# Side-chain swaps in a minibinder against deoxyribose-phosphate aldolase

The target was deoxyribose-phosphate aldolase from Enterococcus.

Target sequence: MENKASIRVRLLDHQMSDDLLKETVYRLVAGGATEIVVLPTQIARVKYLLADSAIQIGSVIDFPLGASTVEKKVFEAAHAYQAGAGFLEVCVNLADIFEHPVRVKELRESLFSLALSNGKLSFYLDTRQVKELTLVKFERAMKPLGWTLLSLGEDLPYREALRLAEIFKSDTATKLALTINVHQITSQEKQKLVANGITRIAISHLNFS

Starting minibinder sequence: SPAARRRARARRLRALRILVYRLLRQLAAGGGDPEAERRNKAAFDGHLAANPELRRVYERLEREEDVDDDED

The two are predicted to dock like this:
């Protein structure tokens, strides 16, 4: 029995007018989106537009660079939860993972403390310019942190998404919940990714119909 | 047939890539303990020595990490 992956829609257009945002949100509802990820400034308006819907609202944090200080990331995350986000995707700089593990541990502790009373917390990594062997090292570095909800990639074609699934599925010792951020995929391709252990597919609002 | 041979080679190469991922995780499992790291390194090197095709796959993946002209 194969579980269906949920569809998360990424609505990360930074220059969207209020009218276009409203039209877009209603289109996503009509199309059957189950989760919508927005920019922090859009959380409250999207929550208002979705008042009677069961759709989950999340936010990216420190997106896209992940280069802000721990204090700025924690403040942004706290504000996003207060504004009504039910889950977060926190962008963390890959160099920090490898070279500043104390900083990453501090960040993780602060964020998990916030998440206990507010919602789900995941780590976001744009994998487009990260080599495969580096991703293996990244996963090993993340194990001690207990960060098992991952959001990976940015606008990936199917073959790259499958490659990520193969890399992370090969770890039999750690159970991970993976969201893969794809460009556009068919129903058959979605089923293949789920068969390879993917928990969730995320697609830009531009490619969601 | 040539097409069947190409598909079989592709499947084998995929399996070898996956094996490299697993071996790298085992190599890293020492957690800073010098004895465990030496033991893990010896085991890793032994896998590569015993399987030249695996070693070639590993070397290509490692070069891709250092070179930006490779394909997926």
């Amino acid at each position: 029995m194969e579980n269906k992956a949920s569809i998360r829609v990424r609505l990360l257009d930074h220059q969207m007018s209020d009218d276009l945002l409203k039209e877009t949100v209603y289109r996503l509802v009509a199309g059957g989106a189950t989760e919508i990820v927005v920019l922090p400034t859009q959380i409250a308006r999207v929550k208002y537009l979705l008042a009677d819907s069961a759709i989950q609202i999340g936010s990216v944090i420190d997106f896209p660079l992940g280069a802000s200080t721990v204090e700025k990331k924690v403040f942004e995350a706290a504000h996003a939860y207060q504004a009504g986000a039910g889950f977060l995707e926190v962008c963390v700089n890959l160099a920090d993972i490898f070279e500043h593990p104390v900083r990453v541990k501090e960040l993780r502790e602060s964020l998990f403390s916030l998440a206990l009373s507010n919602g789900k917390l995941s780590f976001y990594l744009d994998t487009r310019q990260v080599k495969e062997l580096t991703l293996v090292k990244f996963e090993r570095a993340m194990k001690p942190l207990g960060w098992t909800l991952l959001s990976l990639g940015e606008d990936l074609p199917y073959r790259e998404a499958l490659r990520l699934a193969e890399i992370f599925k090969s770890d039999t010792a750690t159970k991970l919940a993976l969201t893969i951020n794809v460009h556009q995929i068919t129903s058959q391709e979605k089923q293949k990714l789920v068969a390879n252990g993917i928990t969730r597919i995320a697609i830009s609002h531009l490619n969601f119909s | 047939s040539p097409a069947a041979r190409r598909r079989a080679r592709a499947r084998r190469l995929r399996a070898l890539r996956i094996l490299v991922y697993r071996l790298l995780r085992q190599l890293a499992a020492g957690g800073g303990d010098p004895e465990a790291e030496r033991r893990n390194k010896a085991a890793f090197d032994g896998h590569l020595a015993a399987n030249p095709e695996l070693r070639r796959v590993y070397e290509r993946l490692e070069r891709e990490e250092d070179v930006d002209d490779d394909e997926d």

All structures and binding changes described here were predicted by computation, and none was measured.

## L to K at position 24

The first mutant swapped L to K at position 24, in binder helix 1, where the leucine rested against target L133. The result was a predicted loss, and the starting design remained the parent sequence. The mutant could not be placed reliably on the target. A charged side chain was probably a poor partner for the nonpolar L133.

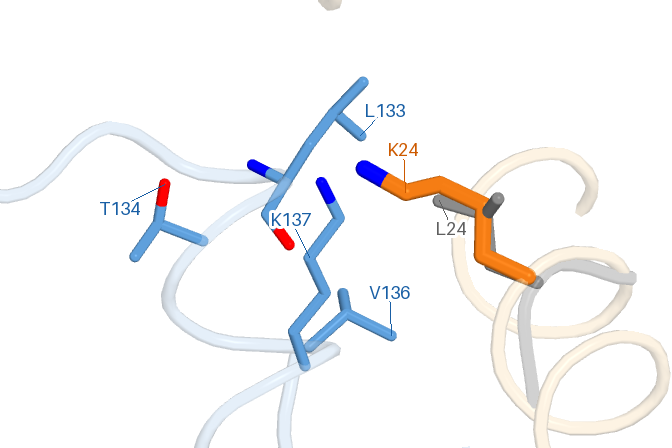
L to K at position 24, overlaid on the parent's pose, with the old side chain in gray, the new one in orange and target L133, T134, V136 and K137 in blue. Throughout, dashed lines are the polar contacts of just the one model drawn; the discussion ignores those that don't recur across predictions.

## I to R at position 18

Binder I18, in helix 1, only grazed target S170 before the swap to R. A predicted loss followed, and the swap was dropped. No dependable bound arrangement emerged, and the isoleucine's marginal contact did not explain why.

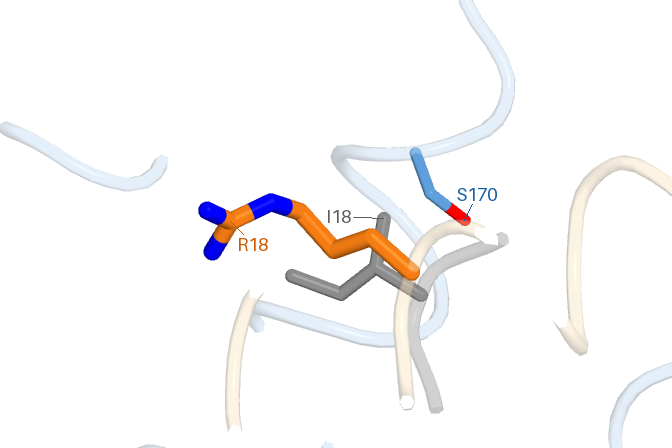
I to R at position 18, beside target S170.

## L to A at position 61

In binder helix 3, L61 lay against target L133. Swapping it to A gave a predicted loss, so the leucine stayed. The mutant's placement was uncertain, but alanine was likely too short to cover the target leucine.

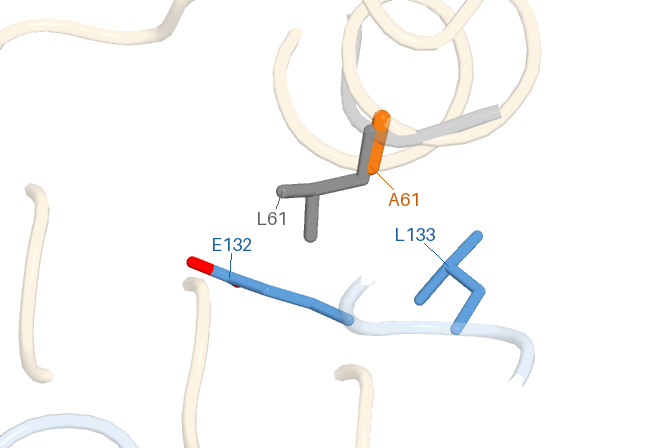
L to A at position 61, overlaid on the parent's pose, with target E132 and L133.

## A to L at position 28

This mutant carried A to L at position 28 of helix 1, where the alanine's backbone hydrogen-bonded to target R140. The predicted gain was large, and the mutant became the parent sequence. The leucine settled against target K137 and R140. Lysine and arginine have hydrocarbon stems beneath their charged tips, and the longer side chain probably reached nonpolar surface that alanine could not.

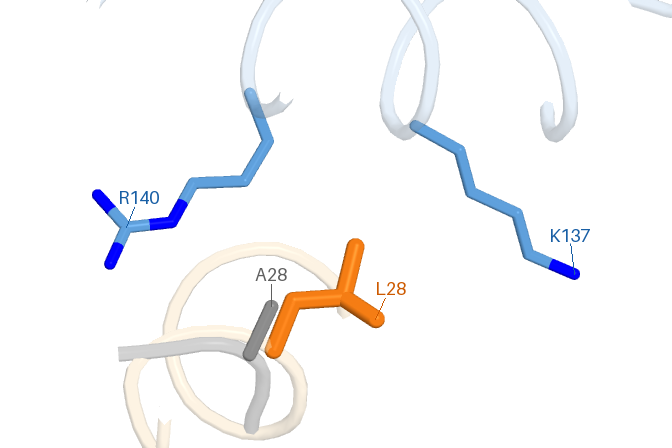
A to L at position 28, with target K137 and R140.

## L to Y at position 24

In the new parent sequence, binder L24 touched target L133 and V136. Its swap to Y brought a predicted gain and was carried forward. The tyrosine kept those neighbors and also reached target K137, although binder Y21 lost contact with target V136. A broad, uncharged ring seemed to cover this patch more fully than leucine had.

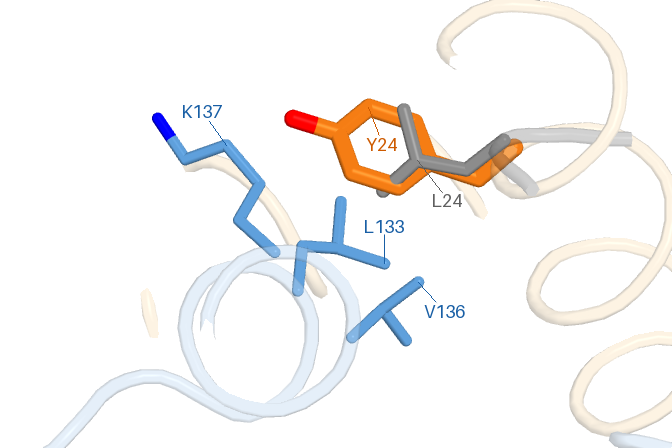
L to Y at position 24, with target L133, V136 and K137.

## Y to E at position 24

Y to E at position 24 replaced the ring that spanned target L133, V136 and K137. This mutant showed a predicted loss and was set aside. Glutamate touched only V136, and binder Y21 regained its own contact with that residue. No salt bridge formed with target K137, so the swap apparently gave up nonpolar coverage for a charge with no partner.

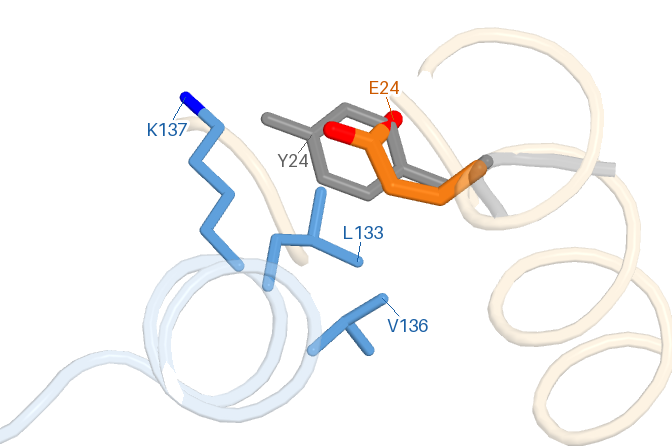
Y to E at position 24, with target L133, V136 and K137.

## R to G at position 17

Binder R17, in helix 1, formed a salt bridge with target E166 and lay against target R163 despite their like charges. Swapping it to G caused a large predicted loss, and the arginine was retained. Glycine made no lasting contact. Elsewhere, binder L28 lost a backbone hydrogen bond to target R140, while binder Y21 picked up target L133 and V136. The missing salt bridge was a likely cause, perhaps compounded by glycine's tendency to loosen helices.

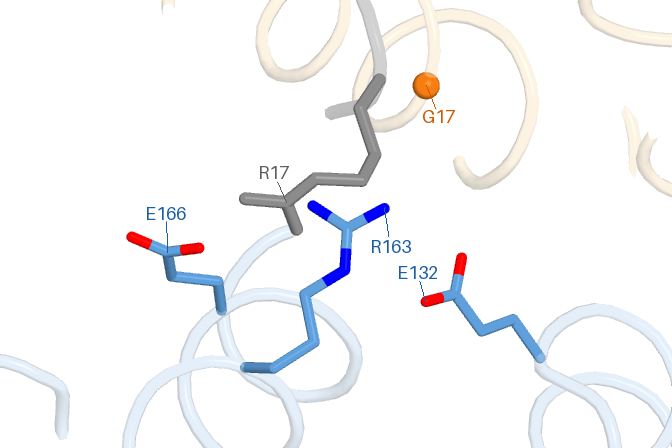
R to G at position 17, with target E132, R163 and E166.

## E to G at position 64

Binder E64, in the loop after helix 3, leaned on target K131 and formed a salt bridge with it. The swap to G produced a predicted gain, making this mutant the parent sequence. Glycine hardly reached K131, so the contacts did not account for the improvement. Its flexibility may have let the acidic tail of the binder settle more comfortably.

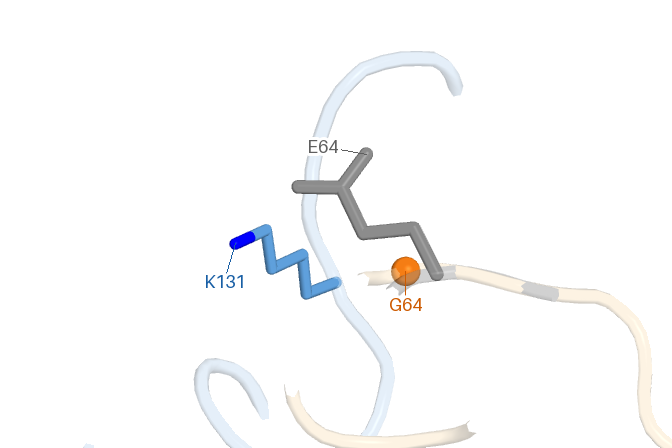
E to G at position 64, beside target K131.

## A to R at position 29

A to R at position 29 altered a helix 1 residue that just brushed target R140. Predicted binding was essentially unchanged, and the parent sequence was kept. The arginine's contact with R140 was equally faint, suggesting that the position lay too far toward the rim for the added charge to matter.

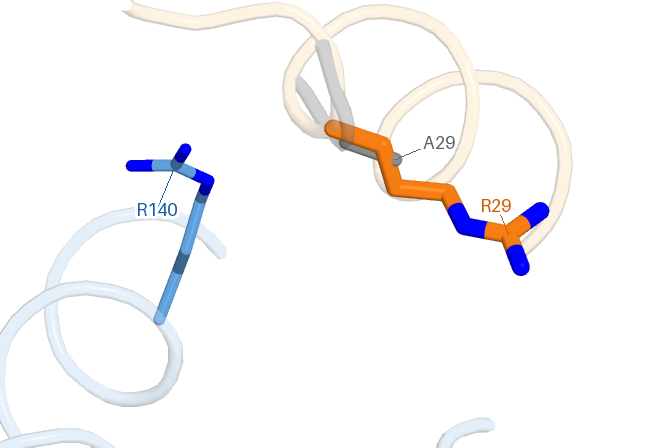
A to R at position 29, beside target R140.

## D to S at position 68

In the binder's tail, D68 sat against target R163 in a salt bridge. Swapping it to S gave neither a predicted gain nor a loss, and the swap was not adopted. Serine hydrogen-bonded to target R159 instead, and binder R25 no longer nestled against target S170. The new bond may have compensated, or the salt bridge may have been worth little in a flexible loop.

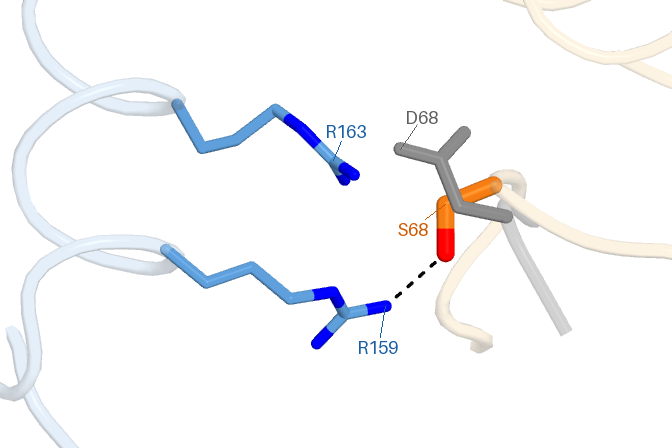
D to S at position 68, with target R159 and R163.

## D to E at position 66

Binder D66, also in the tail, formed salt bridges with target R159 and R163. With the swap to E, predicted binding held level, so the aspartate stayed. The longer side chain lost those bridges and ended up near the like-charged target E160. Target R163 traded its bridge to binder D68 for one to binder D69 and gained a hydrogen bond to the backbone of binder V67. The tail seemed able to offer one acid in place of another.

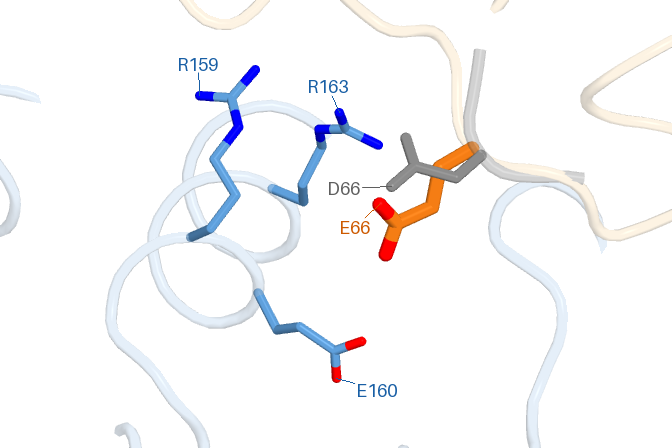
D to E at position 66, with target R159, E160 and R163.

## Y to R at position 24

This mutant swapped Y to R at position 24, where the tyrosine covered target L133, V136 and K137. A large predicted loss ruled it out, and no trustworthy bound structure was obtained. Arginine presumably brought a positive charge onto nonpolar surface and close to target K137. Together with the lysine and glutamate mutants, this suggested that neither charge suited the position.

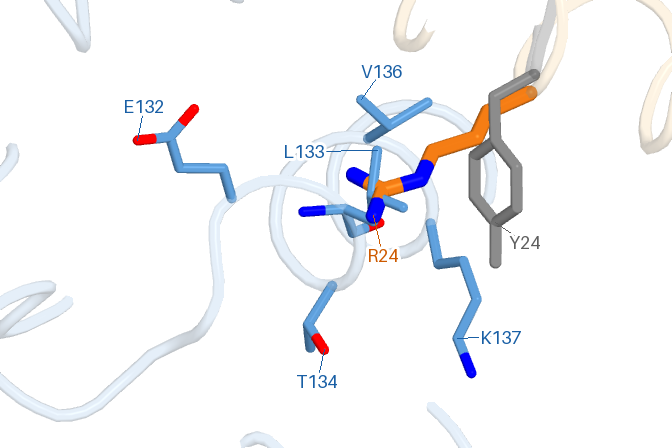
Y to R at position 24, overlaid on the parent's pose, with target E132, L133, T134, V136 and K137.

## R to W at position 17

R to W at position 17 replaced the arginine that paired with target E166 and ran alongside target R163. The predicted loss was large, and the parent sequence stood. Tryptophan found no stable contact, and binder R25 eased away from target S170. Since a bulky ring and glycine both fared badly, the position probably depended on arginine's charge and reach more than on size.

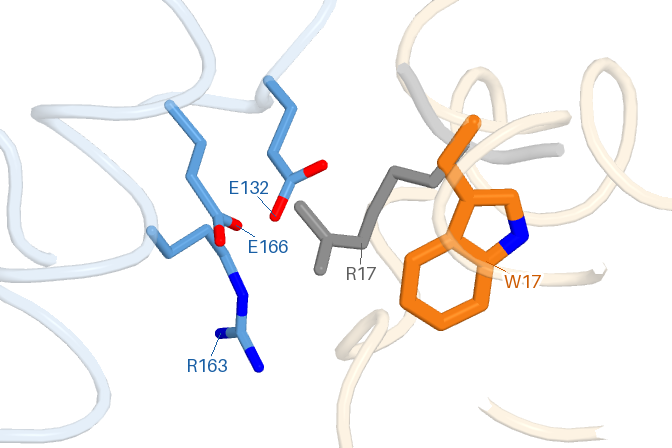
R to W at position 17, with target E132, R163 and E166.

## A to S at position 29

Binder A29, in glancing contact with target R140, was swapped to S. The prediction showed no appreciable change, and alanine was kept. Serine likewise only skimmed R140, which fitted the view that this helix position contributed little.

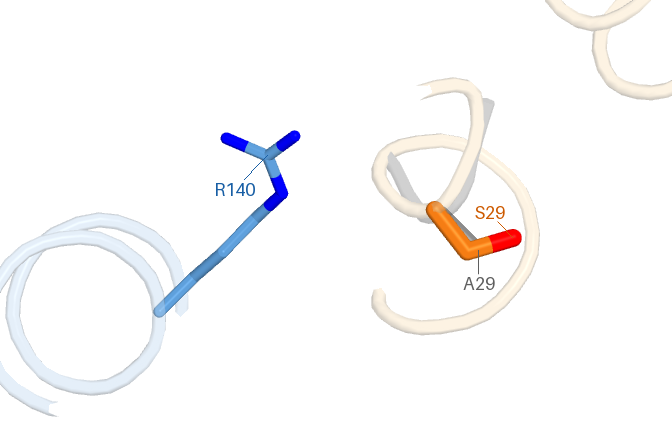
A to S at position 29, beside target R140.

## E to Q at position 62

In helix 3, binder E62 hydrogen-bonded to target K131 through its backbone. The swap to Q left predicted binding about where it had been and was not carried forward. Glutamine made the same bond, probably because a main-chain contact had no need of the side chain's charge.

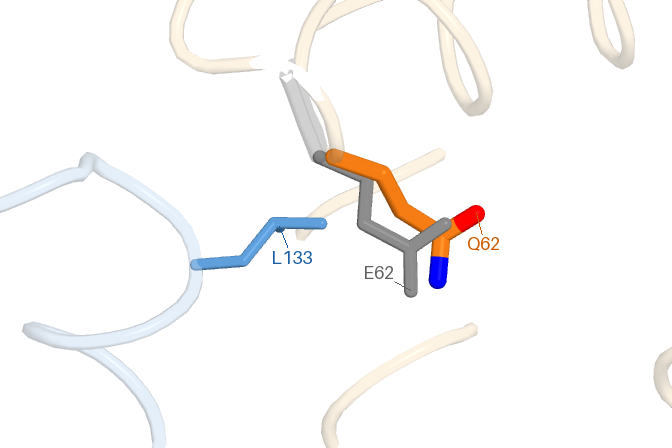
E to Q at position 62, near target L133.

## R to L at position 22

In the parent sequence, R22 of binder helix 1 made only slight contact with target S170. Swapping it to L was predicted to be neutral, and the arginine remained. Leucine fitted more closely against S170, but a small polar serine likely offered little nonpolar surface to bury.

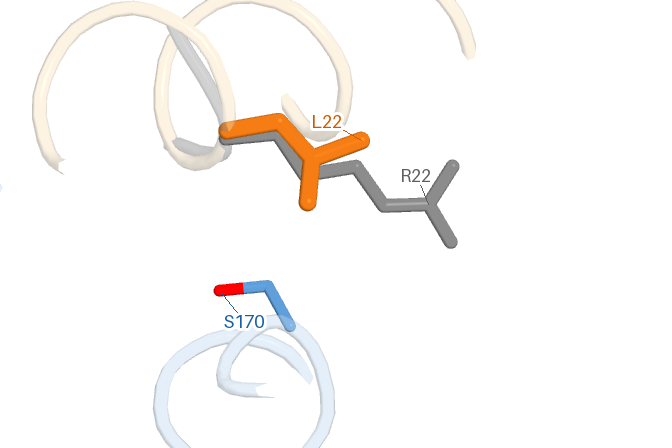
R to L at position 22, beside target S170.

## E to W at position 62

E to W at position 62 changed the residue whose backbone bonded to target K131. No clear predicted gain or loss resulted, so the parent sequence was retained. Tryptophan preserved the bond and added contact with target L133, while binder R25 lost its snug fit against target S170. These changes may have offset each other, or L133 may already have been well covered.

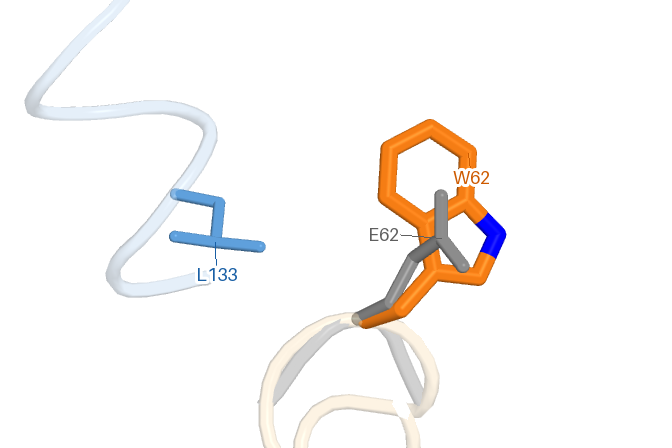
E to W at position 62, near target L133.

## R to F at position 25

This mutant swapped R to F at position 25 of helix 1. The arginine had touched target V136, S170 and D171, formed salt bridges with target E139 and D171, and hydrogen-bonded to S170 and the backbone of target I167. It also sat near the like-charged target K143.

Predicted binding came out about even, and the swap was not kept. Phenylalanine lay against target V136, E139, R140, S170 and D171. Binder I18 and L28 gained contact with target E166 and V136, respectively, while binder Y21 lost contact with target S170. Broader packing and relief from charge repulsion plausibly made up for the lost polar bonds.

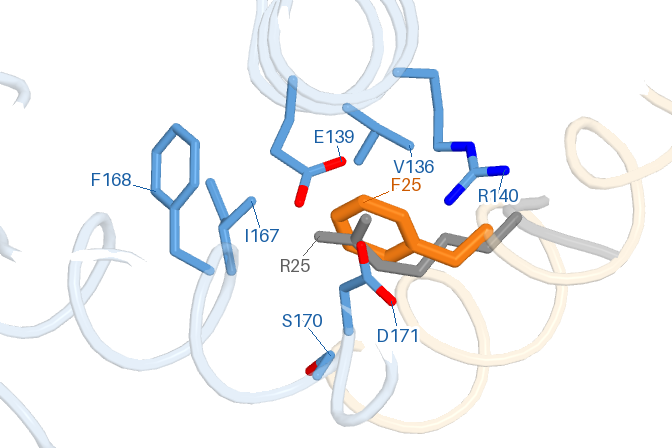
R to F at position 25, with target V136, E139, R140, I167, F168, S170 and D171.

## The final design

The best design combined A to L at position 28, L to Y at position 24 and E to G at position 64. It showed a large predicted gain over the start, and its interface was modelled with confidence.

Final sequence: SPAARRRARARRLRALRILVYRLYRQLLAGGGDPEAERRNKAAFDGHLAANPELRRVYERLERGEDVDDDED

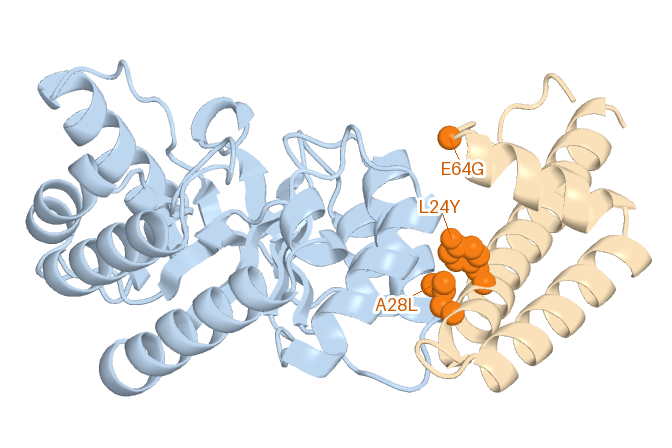
The whole final complex, with the target in pale blue, the binder in pale orange and the side chains that differ from the start as orange spheres.

## What the target wanted from a binder

The predictions favored sizeable, uncharged side chains on helix 1: tyrosine at binder position 24 over target L133, V136 and K137, and leucine at position 28 against target K137 and R140. They also favored arginine at binder position 17, paired with target E166, and leucine at position 61, against target L133. Binder R14, Y21 and Y58 contacted the target too, but were never varied. Isoleucine at position 18 and glycine at position 64 were preferred over the alternatives tested, for reasons the contacts left unclear.

Binder position 25 accepted either arginine's polar network or phenylalanine's packing. Positions 22, 29 and 62 tolerated the swaps tried, as did tail positions 66 and 68 near target R159 and R163. The changes to avoid, according to the predictions, were a charge of either sign at binder position 24, arginine at position 18, a shortened side chain at position 61 and removal of the arginine at position 17.